# A nanobody against an iron dependent repressor

The surface this nanobody covers is mostly helical, edged by the tail of the target chain. The target is an iron dependent repressor N-terminal DNA binding domain protein from Eubacteriales. However plausible they seem, all structures and binding effects here are computed, not measured.

Target: MLTYAQKKYLFAIYRLGQTGGVISSSDVSRLVGVSKASTVKMTQRLSDEGYILKEPYGKISLTDAGIKASSALFSSCLILCDFLKNRVGIDEKEADEDAVRIVAQVSENTVDKLVRFALGDAVNA

Starting binder: QVQLQESGGGLVQAGGSLRLSCAASGRTYSIIFFGWFRQAPGKEREFVATVTTPIGKTVYADFVKGRFTLSRDNAKNMVYLQMNSLKPEDTAVYYCGALQSTRNAKSSRTWNYWGQGTQVTVSS

Co-folded model of the target and the binder:
């Protein structure tokens, strides 16, 4: 099971990969807002668990398992971000940041129920 | 950035069946709902059925429950509408739609993308 910290890192790696550029451990450290030492430790754990590959010169890539896990997190963030913006009335930047916090820090069961609520509210309104 | 193409419409006798298909292409990863609407001459485009992408939950308009079944093939980006026990009042142009938000999914005005439509004609 992915920990909160692992979800934060995996989501950051997924987001960096969306730009089409090389994913470096330095970029991950900066995006997550943690030390390089913490980044090295966590990326090693993610690699050991089969979510990423560590490549030469600090390059990182997602495995198939990493893509599946991070894309699921992304889908939940997309739905909750939109719900926060368009139904709750939160401004775009805050909604984006809070959607990430919810998906990464809140239990999977609660996130699932929030996502289902947001989707159900769209069809019942 | 999303293209939708319907197929499977045609002429059918009352009580008959048709299966509509919708091929989605482009940047489909951000779509939250796929769905079907219909429009009869002189009427507004009305909600028929929708499916949510993450959980696959389907919702139908009251007038079509039990007769139509919406299904989806995620790997192929295909959405299907199986229409059974067709009635003359089901005659309309059927549109496939895609919605990128959690806004009111039963209103045609909120949907971001539409196909060209496919004609369904049910004779008595």
């Amino acid at each position: 099971m992915l920990t909160y910290a692992q979800k934060k890192y995996l989501f950051a790696i997924y987001r960096l990969g969306q730009t089409g550029g090389v994913i470096s451990s330095s970029d991950v450290s900066r995006l997550v807002g943690v030390s390089k030492a913490s980044t090295v430790k966590m990326t090693q754990r993610l690699s050991d668990e089969g979510y990423i590959l560590k490549e030469p010169y600090g390059k990182i890539s997602l495995t198939d398992a990493g893509i599946k896990a991070s894309s699921a997190l992304f889908s939940s963030c997309l739905i909750l971000c939109d719900f926060l913006k368009n139904r709750v009335g939160i401004d775009e930047k805050e909604a984006d940041e809070d959607a990430v916090r919810i998906v990464a820090q809140v239990s999977e069961n609660t996130v699932d129920k929030l996502v289902r609520f947001a989707l159900g509210d769209a069809v019942n309104a | 950035q999303v293209q939708l193409q319907e197929s499977g419409g045609g002429l059918v006798q009352a009580g008959g069946s048709l299966r509509l298909s919708c091929a989605a292409s482009g940047r489909t990863y951000s779509i939250i709902f796929f769905g079907w609407f219909r429009q009869a001459p002189g009427k507004e485009r009305e909600f028929v059925a929708t499916v949510t992408t993450p959980i696959g939950k389907t919702v139908y308009a009251d007038f079509v429950k039990g007769r139509f079944t919406l299904s989806r093939d995620n790997a192929k980006n295909m959405v299907y509408l199986q229409m059974n026990s067709l009635k003359p009042e089901d005659t309309a142009v059927y549109y496939c739609g895609a919605l990128q938000s959690t806004r009111n999914a039963k209103s045609s005005r909120t949907w971001n993308y539409w196909g060209q439509g496919t004609q369904v004609t049910v004779s008595s």

Numbering is sequential along each chain, with no antibody scheme. Changed residues belong to the binder and their contact partners to the target. Each design is built on and compared with the baseline, the best design so far.

## Design 1

In CDR2, Pro54 rests on target Ile79, while Lys57 has no steady partner. Is Pro54Ala + Lys57Glu a good or bad idea for binding?

A good one: predicted affinity rises, and this becomes the baseline. Ala54 only grazes Ser75 and Ile79, but Glu57 forms a salt bridge with Arg116. Offering that arginine an opposite charge probably helps.

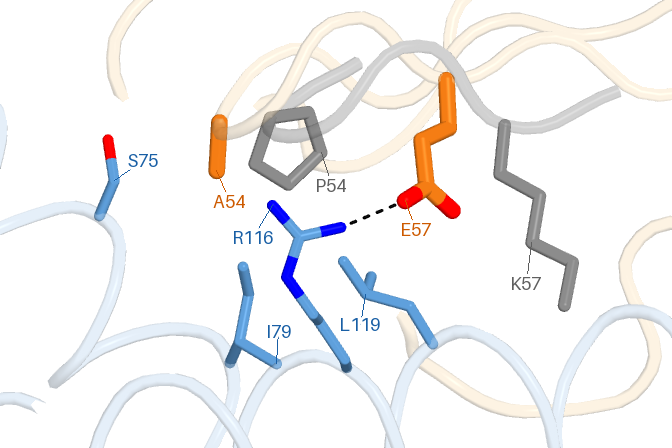
Pro54Ala + Lys57Glu near target Ser75, Ile79 and Arg116, with old side chains gray, new ones orange and target residues blue. Only one of the repeated predictions is pictured each time, with dashes for its possible hydrogen bonds; the text counts only contacts that most of the models share.

## Design 2

Tyr29 in CDR1 touches target Gln18 and Phe74, Ile55 meets Arg116 and Leu119, and Asn104 in CDR3 brushes Ala122. Does Tyr29Arg + Ile55Leu + Asn104Lys damage the interface?

No, predicted binding benefits, and all three changes carry forward. Arg29 hydrogen-bonds to the backbone of Tyr14 and Gly17, Leu55 keeps the same partners, and Lys104 bonds backbone to backbone with Ala122. The added bonds may explain the gain.

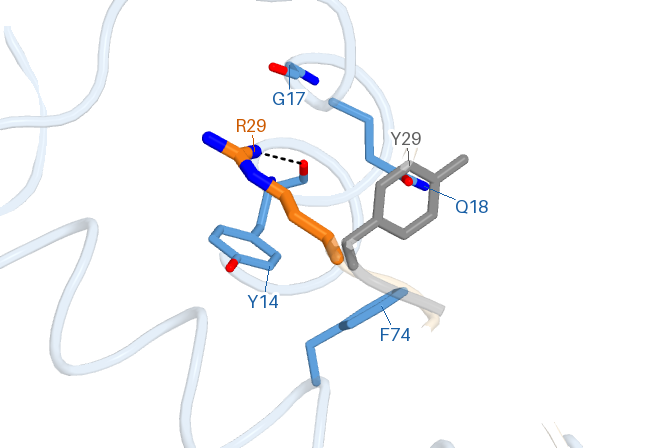
Tyr29Arg beside target Tyr14, Gly17, Gln18 and Phe74.

## Design 3

Arg29 holds those backbone bonds, Thr52 leans on target Leu119, and Thr53 has no steady contact. What is the expected effect of Arg29Met + Thr52Ile + Thr53Ile?

Binding is expected to improve greatly, making this the baseline. Met29 lies against Tyr14, Arg15, Gln18 and Phe74, with a backbone hydrogen bond to Gln18. Ile52 meets Val123, and Ile53 covers Ser71 and Ser75. Nearby, binder Ala54 settles onto Ser75 and Ser76, and Leu55 trades Leu119 for Val115. Broader nonpolar packing is a likely cause, though no change is isolated.

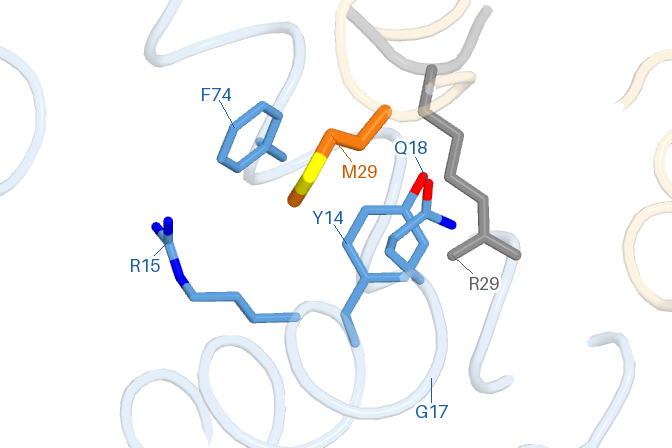
Arg29Met among target Tyr14, Arg15, Gln18 and Phe74.

## Design 4

Ile53 covers target Ser71 and Ser75, and Ala105 bonds to the Ala122 backbone. Would skipping Ile53Leu + Ala105Met mean missing a better binder?

No, predicted binding declines sharply, so the baseline stays. Met105 keeps the bond and adds Val123, but Leu53 only skims Ala72 and Ser75. Isoleucine's branching close to the backbone may fit this spot better.

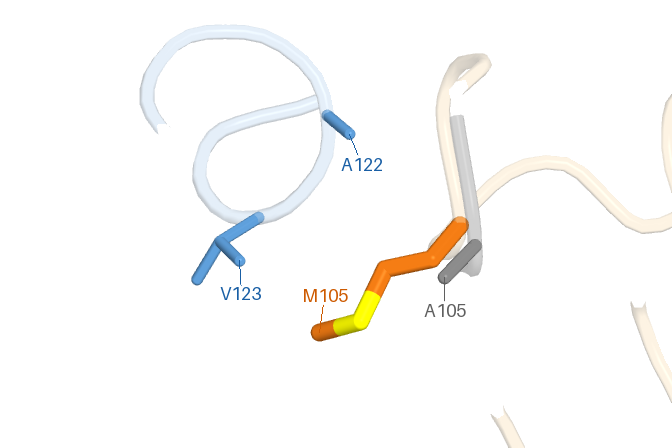
Ala105Met beside target Ala122 and Val123.

## Design 5

Ile52 touches target Val123, and Lys106 touches Val123 and Ala125. True or false: Ile52Tyr + Lys106Arg boosts affinity?

False; predicted affinity plunges, and both are discarded. Tyr52 adds Leu119 and Arg106 bonds to the Val123 backbone, yet binder Met29 and Ile53 lose contacts. The bulkier residues may nudge the other loops out of place.

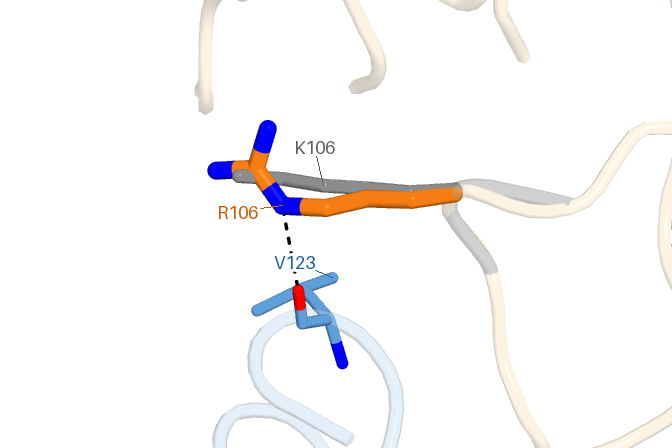
Lys106Arg at target Val123, with the old binder laid onto the new pose.

## Design 6

Ser30 grazes target Leu78, Ile32 sits on Leu78 and Ile79, and Leu55 on Val115 and Arg116. Ser30Asn + Ile32Pro + Leu55Ile: good idea or bad?

Bad; modelled binding drops steeply, and the baseline stands. Asn30 stays peripheral, Pro32 loses Leu78, and Ile55 loses Val115. Thinner hydrophobic contact is a plausible cause.

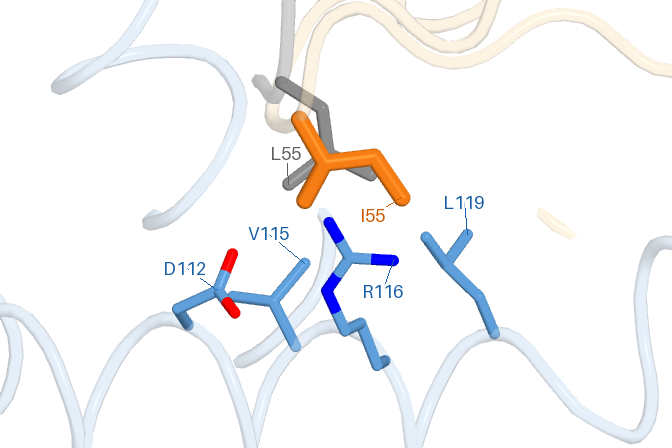
Leu55Ile near target Val115, Arg116 and Leu119.

## Design 7

Phe33 contacts target Val123, Lys104 now only brushes Ala122, and Ala105 bonds to the Ala122 backbone. Does Phe33Val + Lys104Ile + Ala105Tyr harm the interface?

Yes, predicted binding suffers badly, so nothing is kept. Ile104 and Tyr105 both reach Val123, but binder positions 33, 52 and 59 let go of it, and the backbone bond at 105 disappears. The new grip on the tail seems a poor substitute.

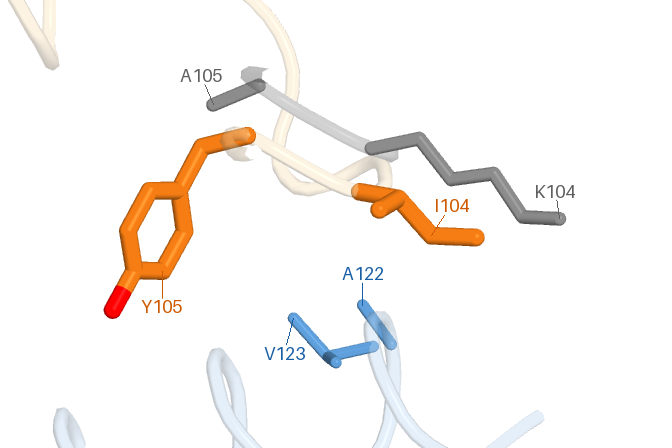
Ala105Tyr + Lys104Ile beside target Ala122 and Val123.

## Design 8

Met29 nestles by target Tyr14 and Phe74, Ala54 sits on Ser75 and Ser76, and Ala105 bonds to Ala122. What should Met29Thr + Ala54Ile + Ala105Phe do to binding?

It is expected to weaken it greatly, leaving the baseline in place. No reliable binding arrangement emerges, so contacts cannot explain the result. Crowding where the alanines sat is one possibility.

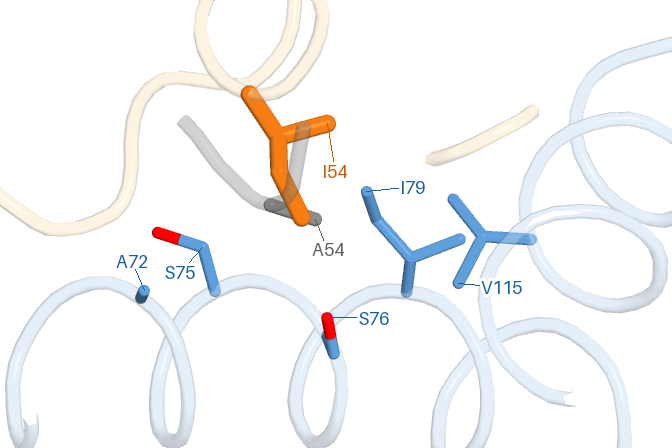
Ala54Ile with target Ser75, Ser76 and Ile79.

## Design 9

Met29 spans target Tyr14, Arg15, Gln18 and Phe74, while Lys104 hardly reaches Ala122. Would passing over Met29Phe + Lys104Asn forfeit a better binder?

No, it is predicted to bind far worse and is dropped. Asn104 remains marginal, while Phe29 loses Arg15 and the Gln18 bond. A rigid ring may follow this surface less well than flexible methionine.

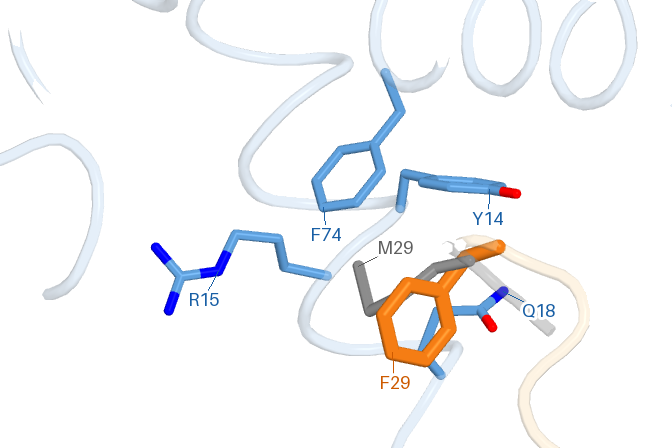
Met29Phe among target Tyr14, Arg15, Gln18 and Phe74.

## Design 10

Met29 fills its site by target Tyr14, Ala54 meets Ser75 and Ser76, and Leu55 meets Val115 and Arg116. True or false: Met29Phe + Ala54Pro + Leu55Ile raises affinity?

False; computed affinity falls a long way, and the baseline holds. Phe29 keeps only Gln18 and Phe74, Pro54 swaps Ser76 for Ile79, and Ile55 swaps Val115 for Leu119. Binder Ile53 loses both target serines, suggesting CDR2 sits less snugly.

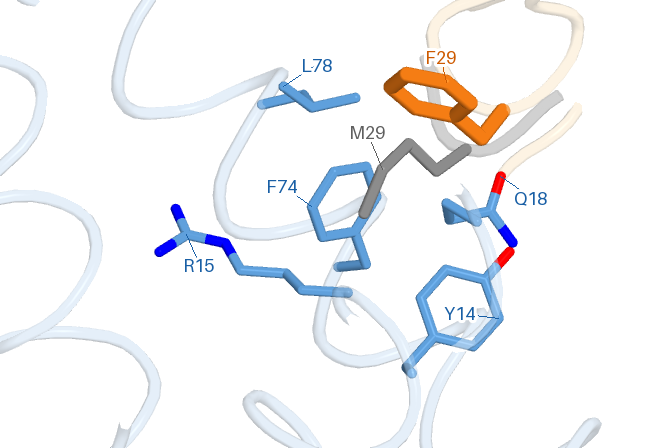
Met29Phe near target Tyr14, Gln18, Phe74 and Leu78.

## Design 11

Thr28 and Met29 both hydrogen-bond to target Gln18, while Thr102 touches Ile79 and Leu119 and bonds to Asp82. Is Thr28Phe + Met29Val + Thr102Phe a good idea?

No, predicted binding drops heavily, and none carries forward. Phe28 bonds to Gln18 through its backbone, but Val29 appears too short for Tyr14 and Arg15. Phe102 gains Ala118 while giving up Ile79 and the Asp82 bond.

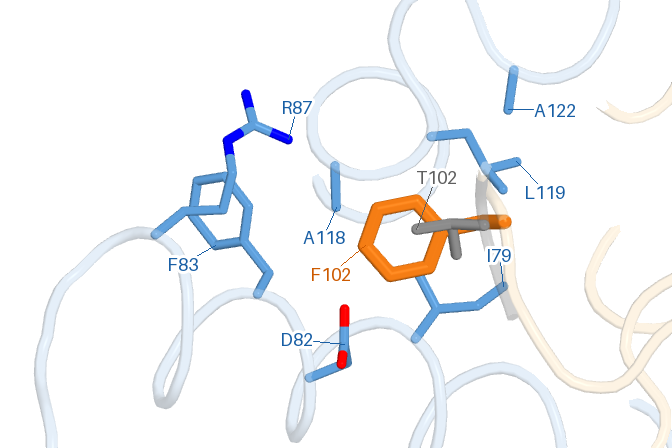
Thr102Phe near target Ile79, Asp82, Ala118 and Leu119.

## Design 12

Met29 reaches target Tyr14 and Arg15, Ile53 covers Ser71 and Ser75, and Glu57 pairs with Arg116. Is Met29Phe + Ile53Pro + Glu57Thr damaging?

Yes, modelled binding suffers severely, so the baseline remains. The binder shifts, Phe29 misses Tyr14 and Arg15, and neither Pro53 nor Thr57 finds a steady partner. Losing packing and the salt bridge together probably hurts.

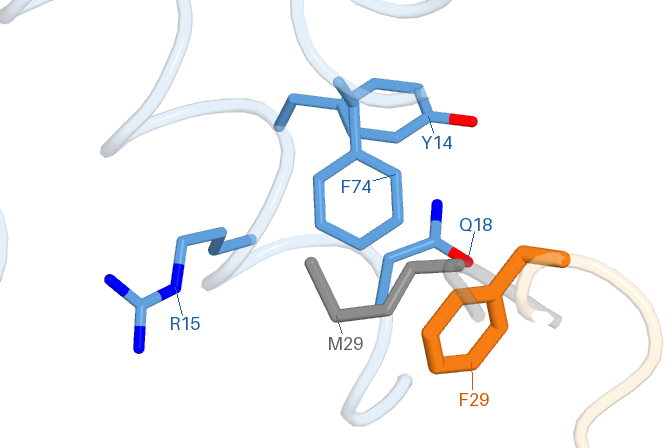
Met29Phe beside target Tyr14, Arg15, Gln18 and Phe74.

## Design 13

Ile32 lies on target Leu78 and Ile79, and Thr102 touches Ile79 and Leu119 while bonding to Asp82. What effect is expected from Ile32Leu + Thr102Ile?

Essentially none on predicted binding, and the baseline is retained. Leu32 keeps its partners and adds Ser75. Ile102 touches the same residues without the hydrogen bond, so that bond looks dispensable, perhaps offset by extra packing.

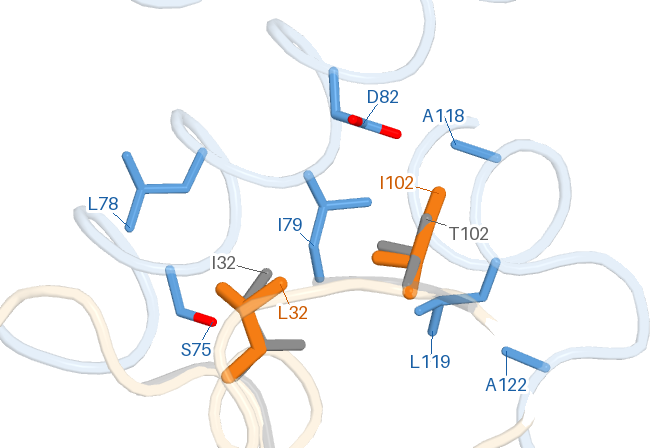
Thr102Ile + Ile32Leu near target Leu78, Ile79, Asp82 and Leu119.

## Design 14

Leu55 contacts target Val115 and Arg116, Lys104 grazes Ala122, and Ala105 bonds to it. Would leaving out Leu55Tyr + Lys104Tyr + Ala105Glu cost us a better binder?

No, predicted binding is far poorer, so it stays out. The binder finds no dependable placement, leaving the cause unclear. Tyrosine may be too bulky at 55.

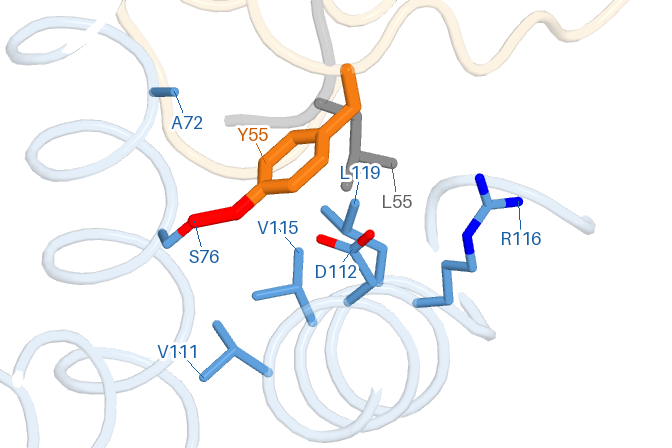
Leu55Tyr with target Asp112, Val115, Arg116 and Leu119.

## Design 15

Met29 touches target Arg15 and its neighbors, Ile32 covers Leu78 and Ile79, and Lys104 skims Ala122. True or false: Met29Thr + Ile32Ser + Lys104Arg strengthens binding?

False; predicted affinity goes far down, and the baseline stays. Thr29 loses Arg15 and the Gln18 bond, Ser32 only brushes Ser75 and Ile79, and Arg104 remains marginal. Small polar residues probably cover these hydrophobic patches poorly.

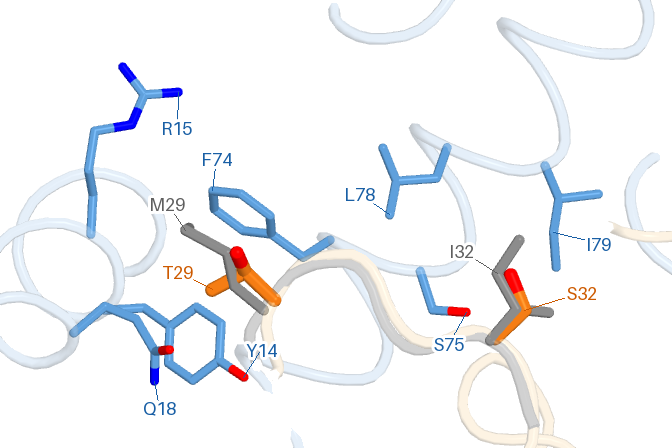
Met29Thr + Ile32Ser near target Tyr14, Phe74, Leu78 and Ile79.

## Design 16

Ser30 brushes target Leu78, Ala54 sits on Ser75 and Ser76, and Val59 touches Val123. Ser30Gln + Ala54Asp + Val59Ala: good or bad for binding?

Bad; computed binding falls sharply, and the changes are discarded. Asp54 hydrogen-bonds to Ser75, but the binder shifts, Ala59 nearly loses Val123, and Gln30 adds little. Burying a charge at 54 may cost more than the bond returns.

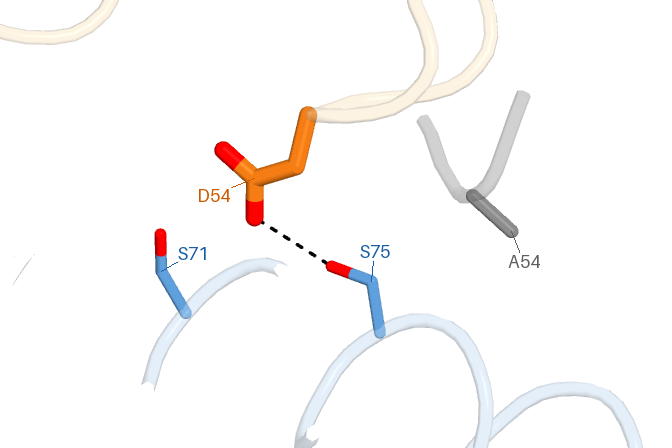
Ala54Asp near target Ser71 and Ser75, with the old binder laid onto the new pose.

## What does this target want?

Design 3 is the overall best, with a confidently modelled interface and far better predicted binding than the start.

Final binder: QVQLQESGGGLVQAGGSLRLSCAASGRTMSIIFFGWFRQAPGKEREFVATVIIALGETVYADFVKGRFTLSRDNAKNMVYLQMNSLKPEDTAVYYCGALQSTRKAKSSRTWNYWGQGTQVTVSS

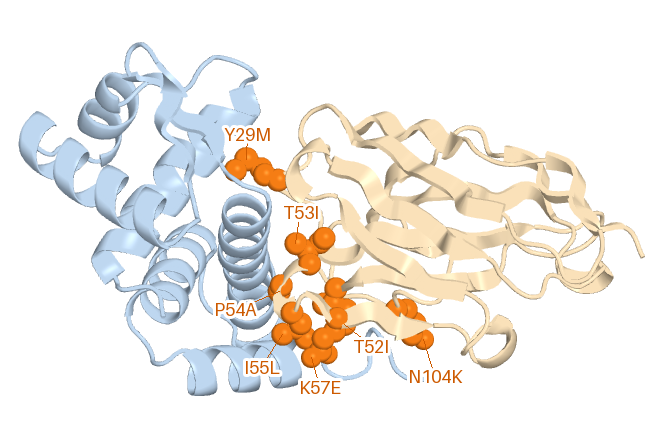
The whole final complex, with the target pale blue, the binder pale orange and side chains that differ from the start as orange spheres.

The predictions favor well-fitted nonpolar side chains, although changes always came in groups, so individual roles are inferred. In CDR1, that means flexible Met29 against target Tyr14, Arg15, Gln18 and Phe74, and isoleucine or leucine at 32 over Leu78 and Ile79. In CDR2, it means Ile53 and small Ala54 along the target's serines, and Leu55 on Val115, with acidic Glu57 facing Arg116.

Binder Phe33, Ile52, Val59 and Lys106 gather around target Val123, and Ala105 bonds to the Ala122 backbone. Position 102 accepts threonine or, alongside Leu32, isoleucine. Binder framework residue Asn74 also hydrogen-bonds to target Asp64.

The predictions argue against replacing Met29 or Ile53, enlarging Ala54 or Ala105, putting serine or proline at 32, and chasing a new contact at the expense of the existing fit.